The surface this binder covers is a mostly helical patch on an OmpR/PhoB-type domain-containing protein, with exposed leucine and aromatic side chains bordered by polar and charged ones. The binder is a nanobody, numbered sequentially along its chain. Every structure and binding outcome here is computed, not measured.

Target: MTATTTDQRTLVVGDLELDEVSGEVTRAGDPIHLTPTERALLTYFMRNPRRVLSKRMILDRVWRDDRGGADGVVELYVSYLRRKIDRGRAPMLHTQRGIGYVLRPPL

Starting binder: EVQLVESGGGLVQPGRSLTLSCAASGFTVSDYLMGWYRQAPGKQRELVAAIRDDETDYADSVKGRFTISRDNAKNSIYLQMNSLRPEDTALYYCAAHDMTTMEMYWGQGTQVTVSS

This is the structural model for those sequences.
Amino acid sequence: MTATTTDQRTLVVGDLELDEVSGEVTRAGDPIHLTPTERALLTYFMRNPRRVLSKRMILDRVWRDDRGGADGVVELYVSYLRRKIDRGRAPMLHTQRGIGYVLRPPL
Amino acid sequence: EVQLVESGGGLVQPGRSLTLSCAASGFTVSDYLMGWYRQAPGKQRELVAAIRDDETDYADSVKGRFTISRDNAKNSIYLQMNSLRPEDTALYYCAAHDMTTMEMYWGQGTQVTVSS
């Protein structure tokens, strides 16, 4: 079966894995359930590891920006992701005060 | 058609309380991330409180003073604002986020003025 060897759509940062085909997410092998918006946000971070993403960049990339969304919705979803991926584990999703957010492998 | 109608704003003295209401139509509030935002003159709109399922979140500036709640039977959310301060003066907006389509819907806003 050549499909098992040819189409790898898994994003990996540290022990965090996201399968872009199935939408499945694991942290250190433990399944994490994300809403579509949470998964879109995590995908954006995982495609830009170690890069600080501003609230405006996140809002424009993940949300339909002509709807007048507020920076507060970004803060909420970052908080939701932290609760799911960092709870009880070494933190990966960090705040760069006054600049934005960054996903890094755990220390 | 999605509609959000805020009410309950007004002029109050510092230390007093107000309750804001937001009646929703065109969707079910329990299916959405619902929130209260505010915008003071010359400032950016900021999140005040949010509710998703039974999980609530608050801005640090209002923690312990404000409480968001949802009444599914009335398809409404509320913001109980206690111990009001002049810096709480703002236009308060109800907002709904469709977590599947990523659409944000906004009400027209209700003015809260806290003046000594």
């Amino acid at each position: 079966m050549t499909a098992t060897t040819t189409d790898q759509r898994t994003l990996v940062v540290g022990d965090l894995e996201l399968d872009e085909v199935s939408g499945e997410v694991t942290r250190a092998g433990d399944p994490i359930h994300l809403t579509p918006t949470e998964r879109a946000l995590l995908t954006y971070f995982m495609r830009n590891p170690r890069r600080v993403l501003s609230k405006r960049m996140i809002l424009d990339r993940v949300w339909r920006d002509d709807r007048g969304g507020a920076d507060g919705v970004v803060e909420l979803y970052v908080s939701y992701l932290r609760r799911k991926i960092d709870r009880g584990r070494a933190p990966m999703l960090h705040t760069q005060r006054g600049i934005g957010y960054v996903l890094r492998p755990p220390l | 058609e999605v509609q959000l109608v805020e009410s309950g704003g007004g002029l109050v003295q510092p230390g007093r309380s107000l309750t804001l209401s937001c009646a929703a139509s065109g969707f079910t509030v329990s299916d959405y991330l619902m929130g209260w935002y505010r915008q003071a003159p010359g400032k950016q709109r900021e999140l005040v409180a949010a509710i998703r399922d039974d999980e609530t979140d608050y801005a640090d500036s209002v923690k312990g003073r404000f409480t968001i709640s949802r009444d599914n039977a009335k398809n409404s959310i509320y913001l109980q604002m206690n111990s009001l301060r002049p810096e709480d003066t703002a236009l308060y907006y109800c907002a709904a986020h469709d977590m599947t389509t990523m659409e944000m819907y906004w009400g027209q806003g209700t003015q809260v003025t806290v003046s000594s």

At the start, binder L33 in CDR1 rests on target L76, Y77 and Y80, while binder L47 and A50 also touch L76. CDR2 supplies salt bridges, from R52 to target E38 and from E55 and D57 to target R83. In CDR3, H97 hydrogen-bonds to target W63 and Y77, and M99 and M102 meet target T37. Each candidate is made by editing the incumbent, the best binder so far.

Y32F/L33M/H97Y gives an interface predicted to be far less stable. Binder Y32 has no steady contact to lose, but L33 and H97 both sit against the target's aromatic residues. The candidate cannot be placed reliably on the target, and no single edit can be blamed. The starting design remains the incumbent.

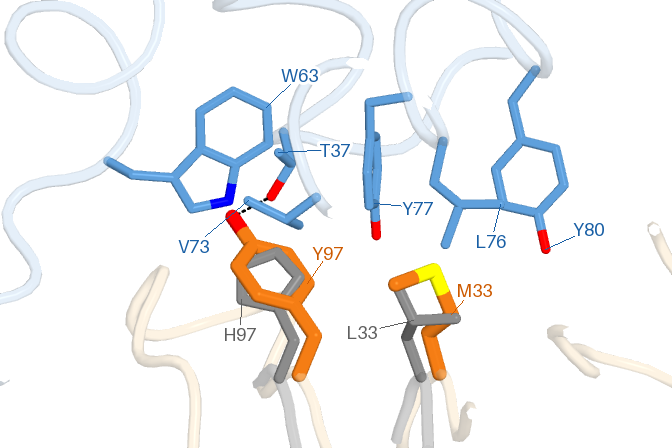
H97Y and L33M beside target W63, L76, Y77 and Y80, with old side chains gray, new ones orange and target residues blue. Only one of the repeated predictions is pictured each time, with dashes for its possible hydrogen bonds; a bond that most other predictions lack is treated as absent in the text.

R52G/D57Q/E103K seems to hurt predicted binding badly. Glycine removes the side chain that pairs with target E38 and leans on Y80, and glutamine removes a charge facing target R83. Binder E103, in CDR3, only grazes target R64. Lost salt bridges are a plausible cause, though no dependable pose emerges to show it.

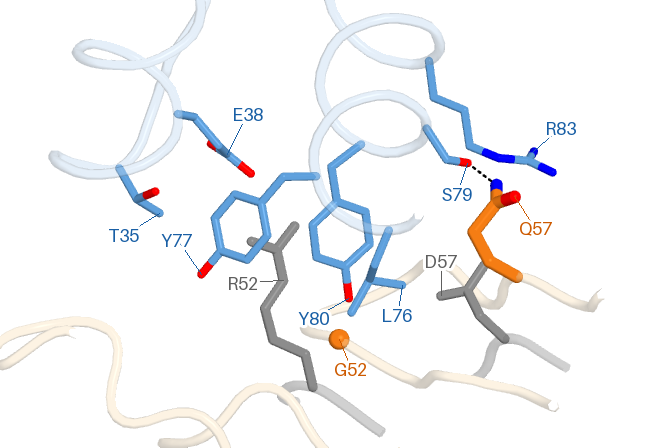
D57Q and R52G with target E38, L76, Y80 and R83.

H97Y alone is expected to bind less tightly than the incumbent. Tyrosine keeps the hydrogen bond to target W63 and reaches V73, but gives up histidine's hydrogen bond to Y77 and its contact with T37. In these surroundings the larger ring appears to be a poor trade, even though binder M102 gains contact with target W63.

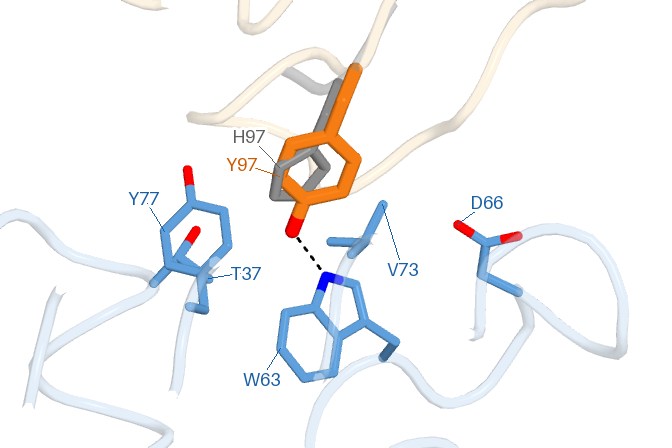
H97Y among target T37, W63, V73 and Y77.

The binder with D57V underperforms the incumbent in the prediction. Aspartate touches target L76 and pairs with R83. Valine could suit the leucine but cannot form the salt bridge, which may be the cost here. Its own contacts are unknown because the pose is uncertain.

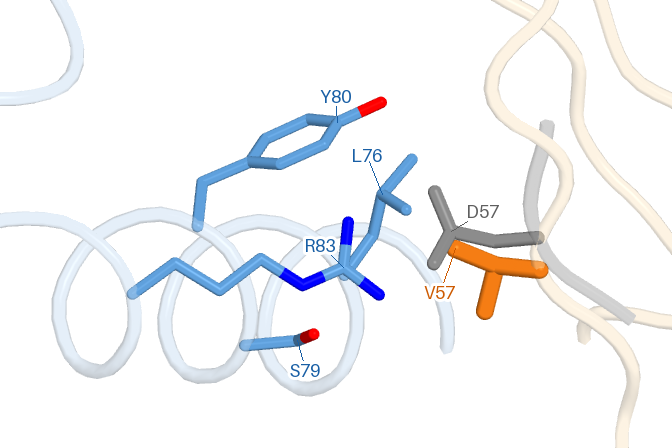
D57V near target L76, S79, Y80 and R83.

On this prediction, D57V/M99E/M102R would make binding stronger. V57 exchanges the salt bridge for nonpolar contact with target L76 and Y80. E99 retains methionine's backbone hydrogen bond to target T37 and adds hydrogen bonds to T35 and Y77, whose hydroxyls suit a carboxylate. R102 lies against target T37 and A40, where methionine met T37 and V62. Since D57V alone loses ground, the gain presumably needs one or both CDR3 edits. All three pass into the new incumbent.

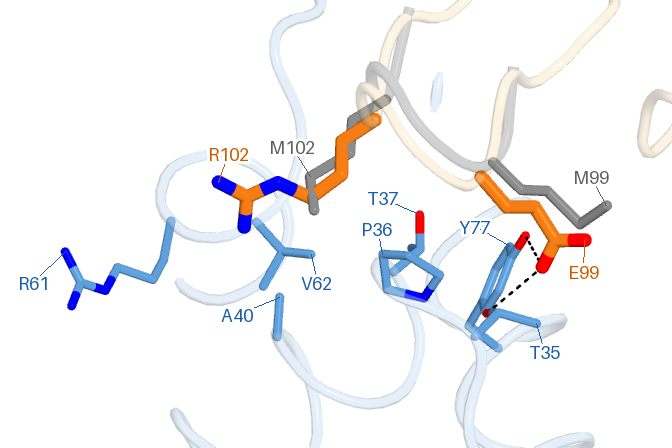
M99E and M102R with target T35, T37, A40, V62 and Y77.

After H97Y/T101I/E103R, the modelled interface is less stable. Y97 hydrogen-bonds to target T37 instead of W63 and Y77, while binder positions 101 and 103 make no lasting contact before or after. The binder shifts, taking its L33 off target L76 and Y80 and its L47 off L76. That lost hydrophobic packing may outweigh the new hydrogen bonds elsewhere.

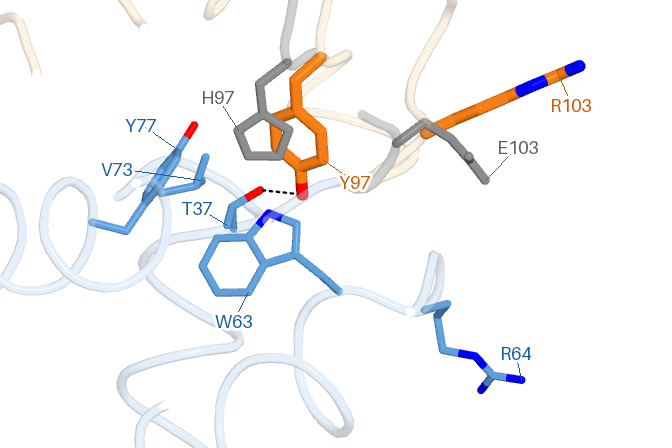
H97Y and E103R beside target T37, W63, R64 and Y77.

R52F/T100Y/R102I appears to do great harm to computed binding. Phenylalanine cannot replace arginine's salt bridge to target E38. In CDR3, T100 only brushes target P36, whereas R102 rests on T37 and A40. With no trustworthy pose for the candidate, the effects cannot be separated.

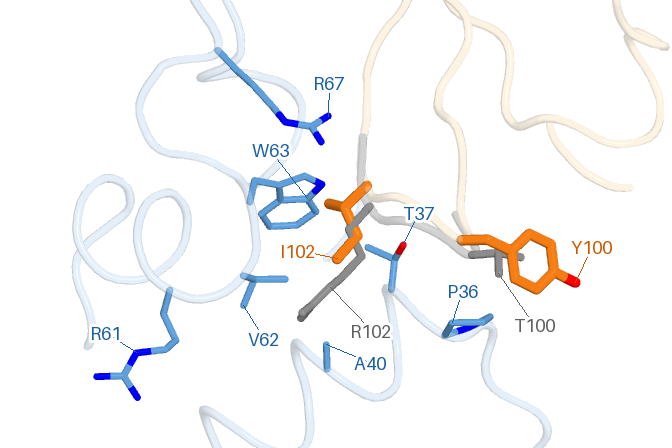
R102I and T100Y near target P36, T37 and A40.

The R52I candidate is predicted to bind far less tightly than the incumbent. No clear pose emerges, but this edit isolates the arginine. Its long side chain lies on target Y80 and delivers a positive charge to E38, a combination that short, nonpolar isoleucine cannot offer. Those contacts apparently matter more than any repulsion from nearby target K84.

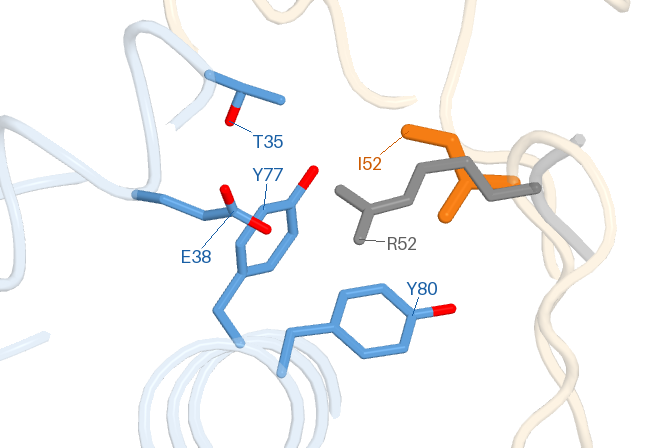
R52I with target T35, E38, Y77 and Y80.

The binder with E99Q falls short of the incumbent in predicted affinity. Glutamine preserves the backbone bonds to target T37 and the hydrogen bond to Y77, but loses the one to T35. It also removes a negative charge close to target E38, which might have helped. The inference is that glutamate's hydrogen bonding repays that repulsion in this pose.

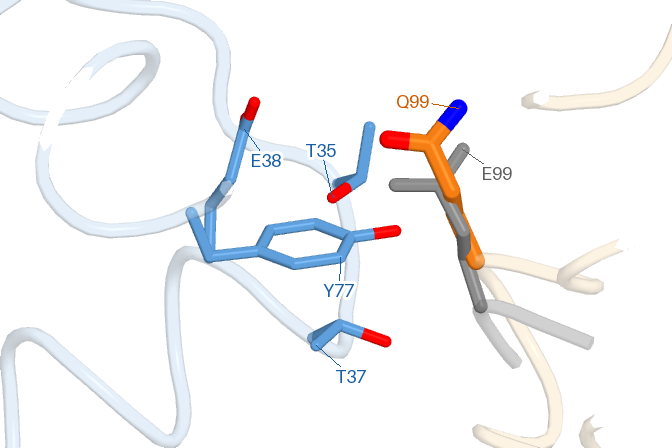
E99Q beside target T35, T37, E38 and Y77.

As modelled, R52Y/V57W/T100F would make binding much weaker. Y52 still touches target Y80 but has no salt bridge to E38. W57 keeps target L76 and swaps Y80 for G72, while F100 hardly reaches P36. Binder H97 also loses its hydrogen bond to target Y77. Both the missing charge and the bulk of tryptophan could contribute.

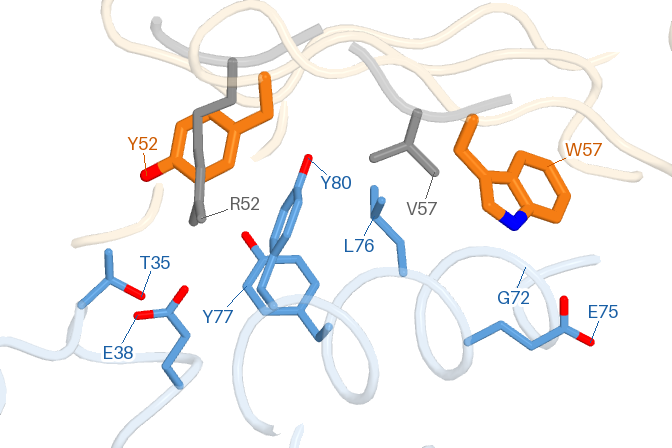
R52Y and V57W with target E38, G72, L76 and Y80.

L33M/R52M/E99M leaves a computed interface that is far less stable. Methionine is flexible and could pack in leucine's place, but it cannot reproduce R52's pairing with target E38 or E99's hydrogen bonds to target T35 and Y77. This reading rests on the old contacts, since the new placement is unresolved.

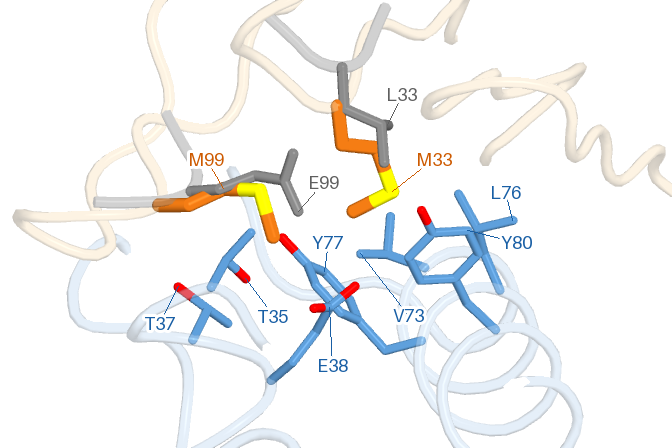
E99M and L33M among target T35, T37, L76, Y77 and Y80.

L33I seems to help predicted binding. Isoleucine, which branches closer to the backbone, stays on target Y77 and Y80 but leaves L76. The binder's framework gains contacts: Q44 meets target D71, and R45 and L47 make backbone hydrogen bonds with target G72 and E75. Binder H97 meanwhile loses target T37 and its hydrogen bond to W63. The altered shape may let the framework settle closer. I33 joins the incumbent.

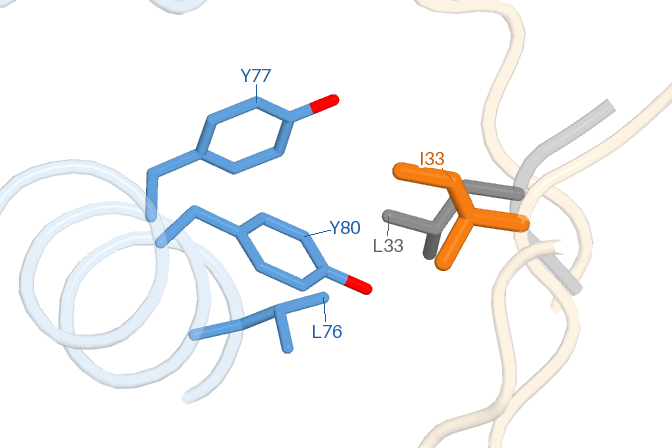
L33I against target L76, Y77 and Y80.

E55F/V57W/H97V is expected to bind much less tightly than the incumbent. F55 retains contact with target Y80 and R83 but forfeits the salt bridge, and W57 trades target Y80 for E75. V97 makes no steady contact where histidine met target W63 and Y77. Several framework contacts vanish too, so the damage may have more than one source.

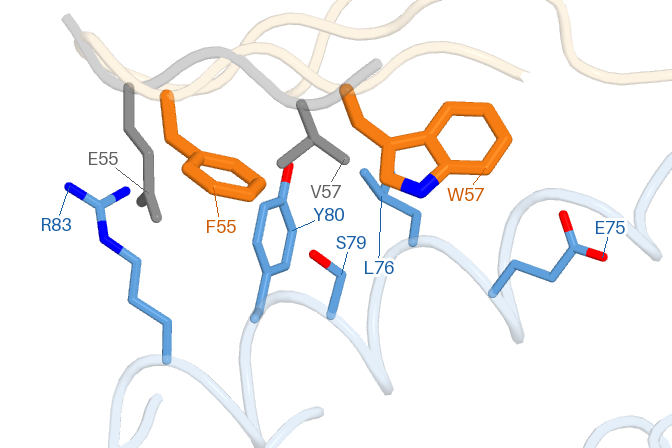
V57W and E55F near target E75, L76, Y80 and R83.

The binder with I33Y/H97Y/R102W roughly matches the incumbent in the prediction. In a shifted pose, Y33 adds target L76, Y97 hydrogen-bonds to target W63 instead of Y77, and W102 rests on W63 in place of arginine's contacts with T37 and V62. Binder R45 gains a salt bridge to target D71 but loses its backbone bond to G72. Gains and losses seem to cancel, and the incumbent stays.

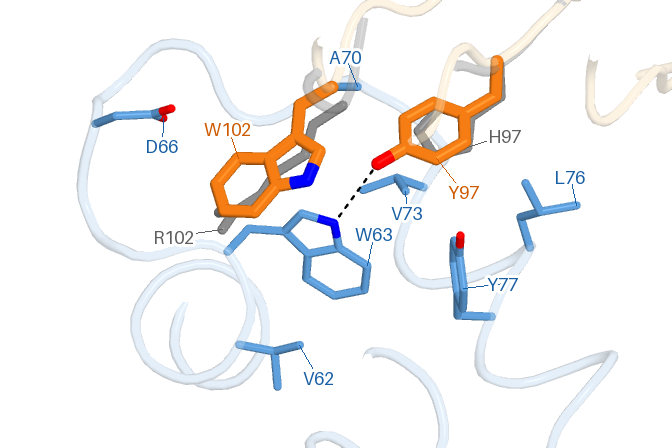
R102W and H97Y with target V62, W63, V73 and Y77, the old binder laid onto the new pose.

By this computation, T100V/T101I/E103R would leave binding about the same. Old and new side chains alike only skim the target, around P36, W63, R64 and R67, which probably explains why even a charge reversal is tolerated. Other contacts rearrange without net benefit, and these edits are not kept.

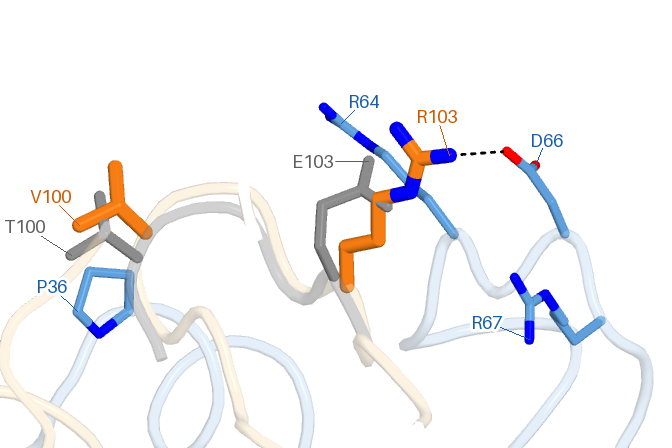
E103R and T100V beside target P36, R64, D66 and R67.

With V57W/T100W/E103Y, the predicted interface is much less stable. W100 now lies against target P36 and Y103 stays peripheral, but W57 loses valine's contact with target Y80. Framework contacts to target D71, G72 and E75 are lost as well. Every candidate carrying W57 has fared very poorly, suggesting that it is too bulky, although it never appears alone.

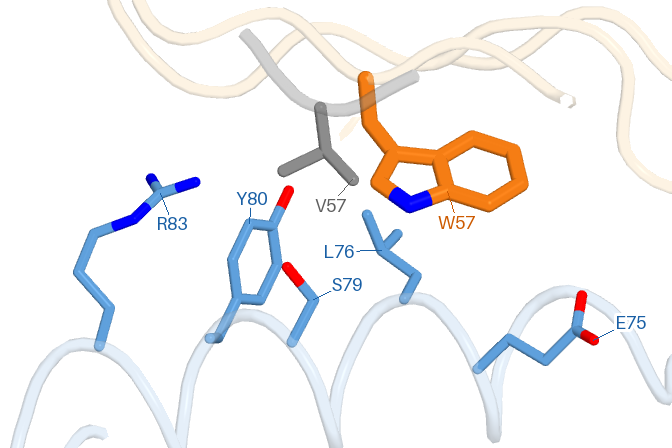
V57W with target E75, L76, S79, Y80 and R83.

R52K/V57L/R102Q seems to hurt modelled binding. Lysine keeps the positive charge, yet misses target E38 and only grazes T35 and Y80. L57 moves from target L76 toward S79, and Q102 leaves target T37 and V62 to hydrogen-bond with W63 and Y77. Arginine's reach and broad tip may matter at binder position 52, though the accompanying edits cloud that inference.

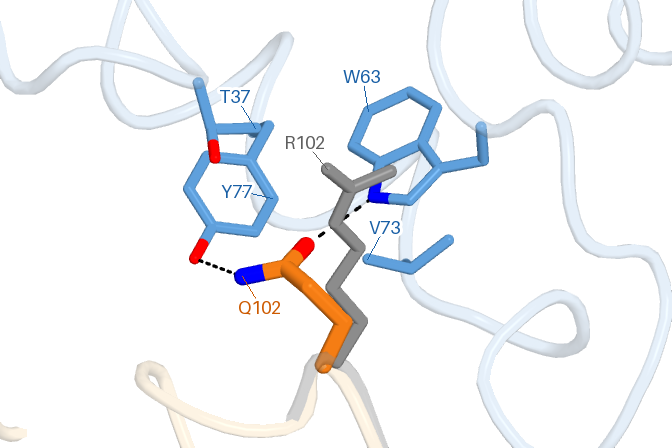
R102Q near target T37, W63, V73 and Y77, with the old binder superimposed on the new pose.

H97Y/R102M/M104F should, by prediction, bind less tightly than the incumbent. Y97 again switches its hydrogen bond from target Y77 to W63. M102 touches W63 but lacks arginine's bond to the target V62 backbone, and F104 in CDR3 extends from target V73 onto G69 and G72. The wider packing apparently fails to offset the losses, which include binder I33's contact with target Y80.

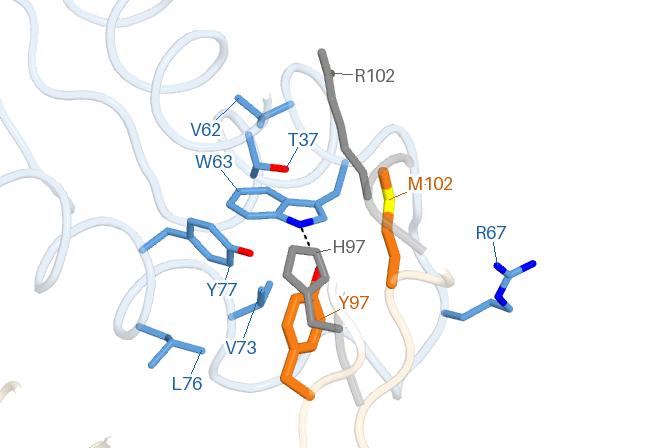
H97Y and R102M among target T37, V62, W63, V73 and Y77.

The binder with T56I/H97Y/D98S is predicted to outbind the incumbent. I56 in CDR2 keeps threonine's backbone hydrogen bond to target R83, and S98 in CDR3 drops a marginal contact with target T37. Y97 hydrogen-bonds to target W63 instead of Y77 and lies across V73, L76 and Y77. The pose shifts: binder I33 trades target Y80 for L76, binder Y37 bonds to the target G72 backbone, and binder R45 pairs with target D71. Similar contacts appear in candidates that bring no gain, so they do not fully explain this one. All three edits are kept.

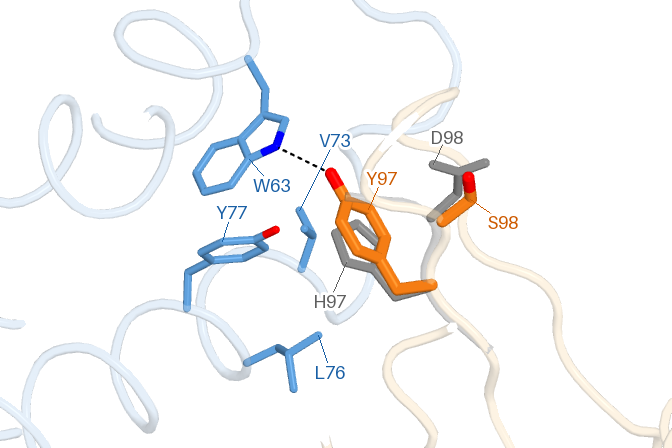
H97Y and D98S with target W63, V73, L76 and Y77, the old binder overlaid on the new pose.

This candidate is the best overall. It carries L33I/T56I/D57V/H97Y/D98S/M99E/M102R, has a confidently modelled interface, and is predicted to bind far better than the start.

Final binder: EVQLVESGGGLVQPGRSLTLSCAASGFTVSDYIMGWYRQAPGKQRELVAAIRDDEIVYADSVKGRFTISRDNAKNSIYLQMNSLRPEDTALYYCAAYSETTREMYWGQGTQVTVSS

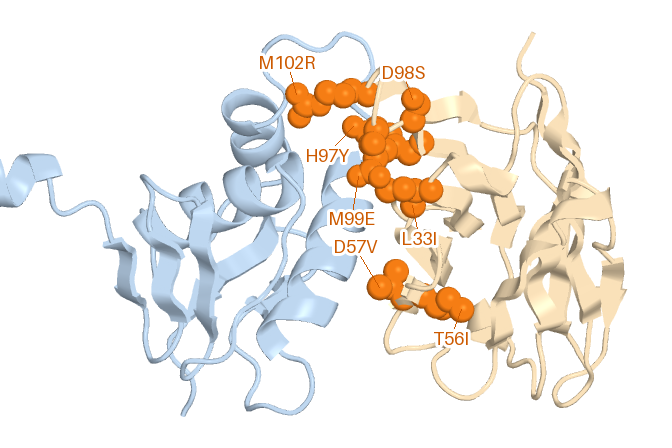
The whole final complex, with the target pale blue, the binder pale orange and side chains that differ from the start as orange spheres.

The predictions favor a binder that covers target L76, Y77 and Y80 with well-fitting side chains and answers the charges around them. The clearest preference is arginine at binder position 52, pairing with target E38 while resting on Y80. Beside it, binder E55 bridges to target R83 and K84. Compact branched residues suit the hydrophobic centre: isoleucine at binder position 33 helps on its own, whereas valine at 57 is favored only in company with the CDR3 edits. The framework contributes too, through Y37, R45 and L47 against target G72, D71 and L76 respectively.

In CDR3, the predictions prefer glutamate at 99, bonded to target Y77, and retain arginine at 102, which finally reaches the target V62 backbone, W63 and D66. Binder position 97 suits a ring that can hydrogen-bond, with the choice of histidine or tyrosine depending on the rest of the design. Positions 100, 101 and 103 offer little in the variants tried. The predictions argue against replacing binder R52 or neutralizing E99 and, less certainly because those edits come in groups, against tryptophan at 57 or purely nonpolar side chains at 55 and 97.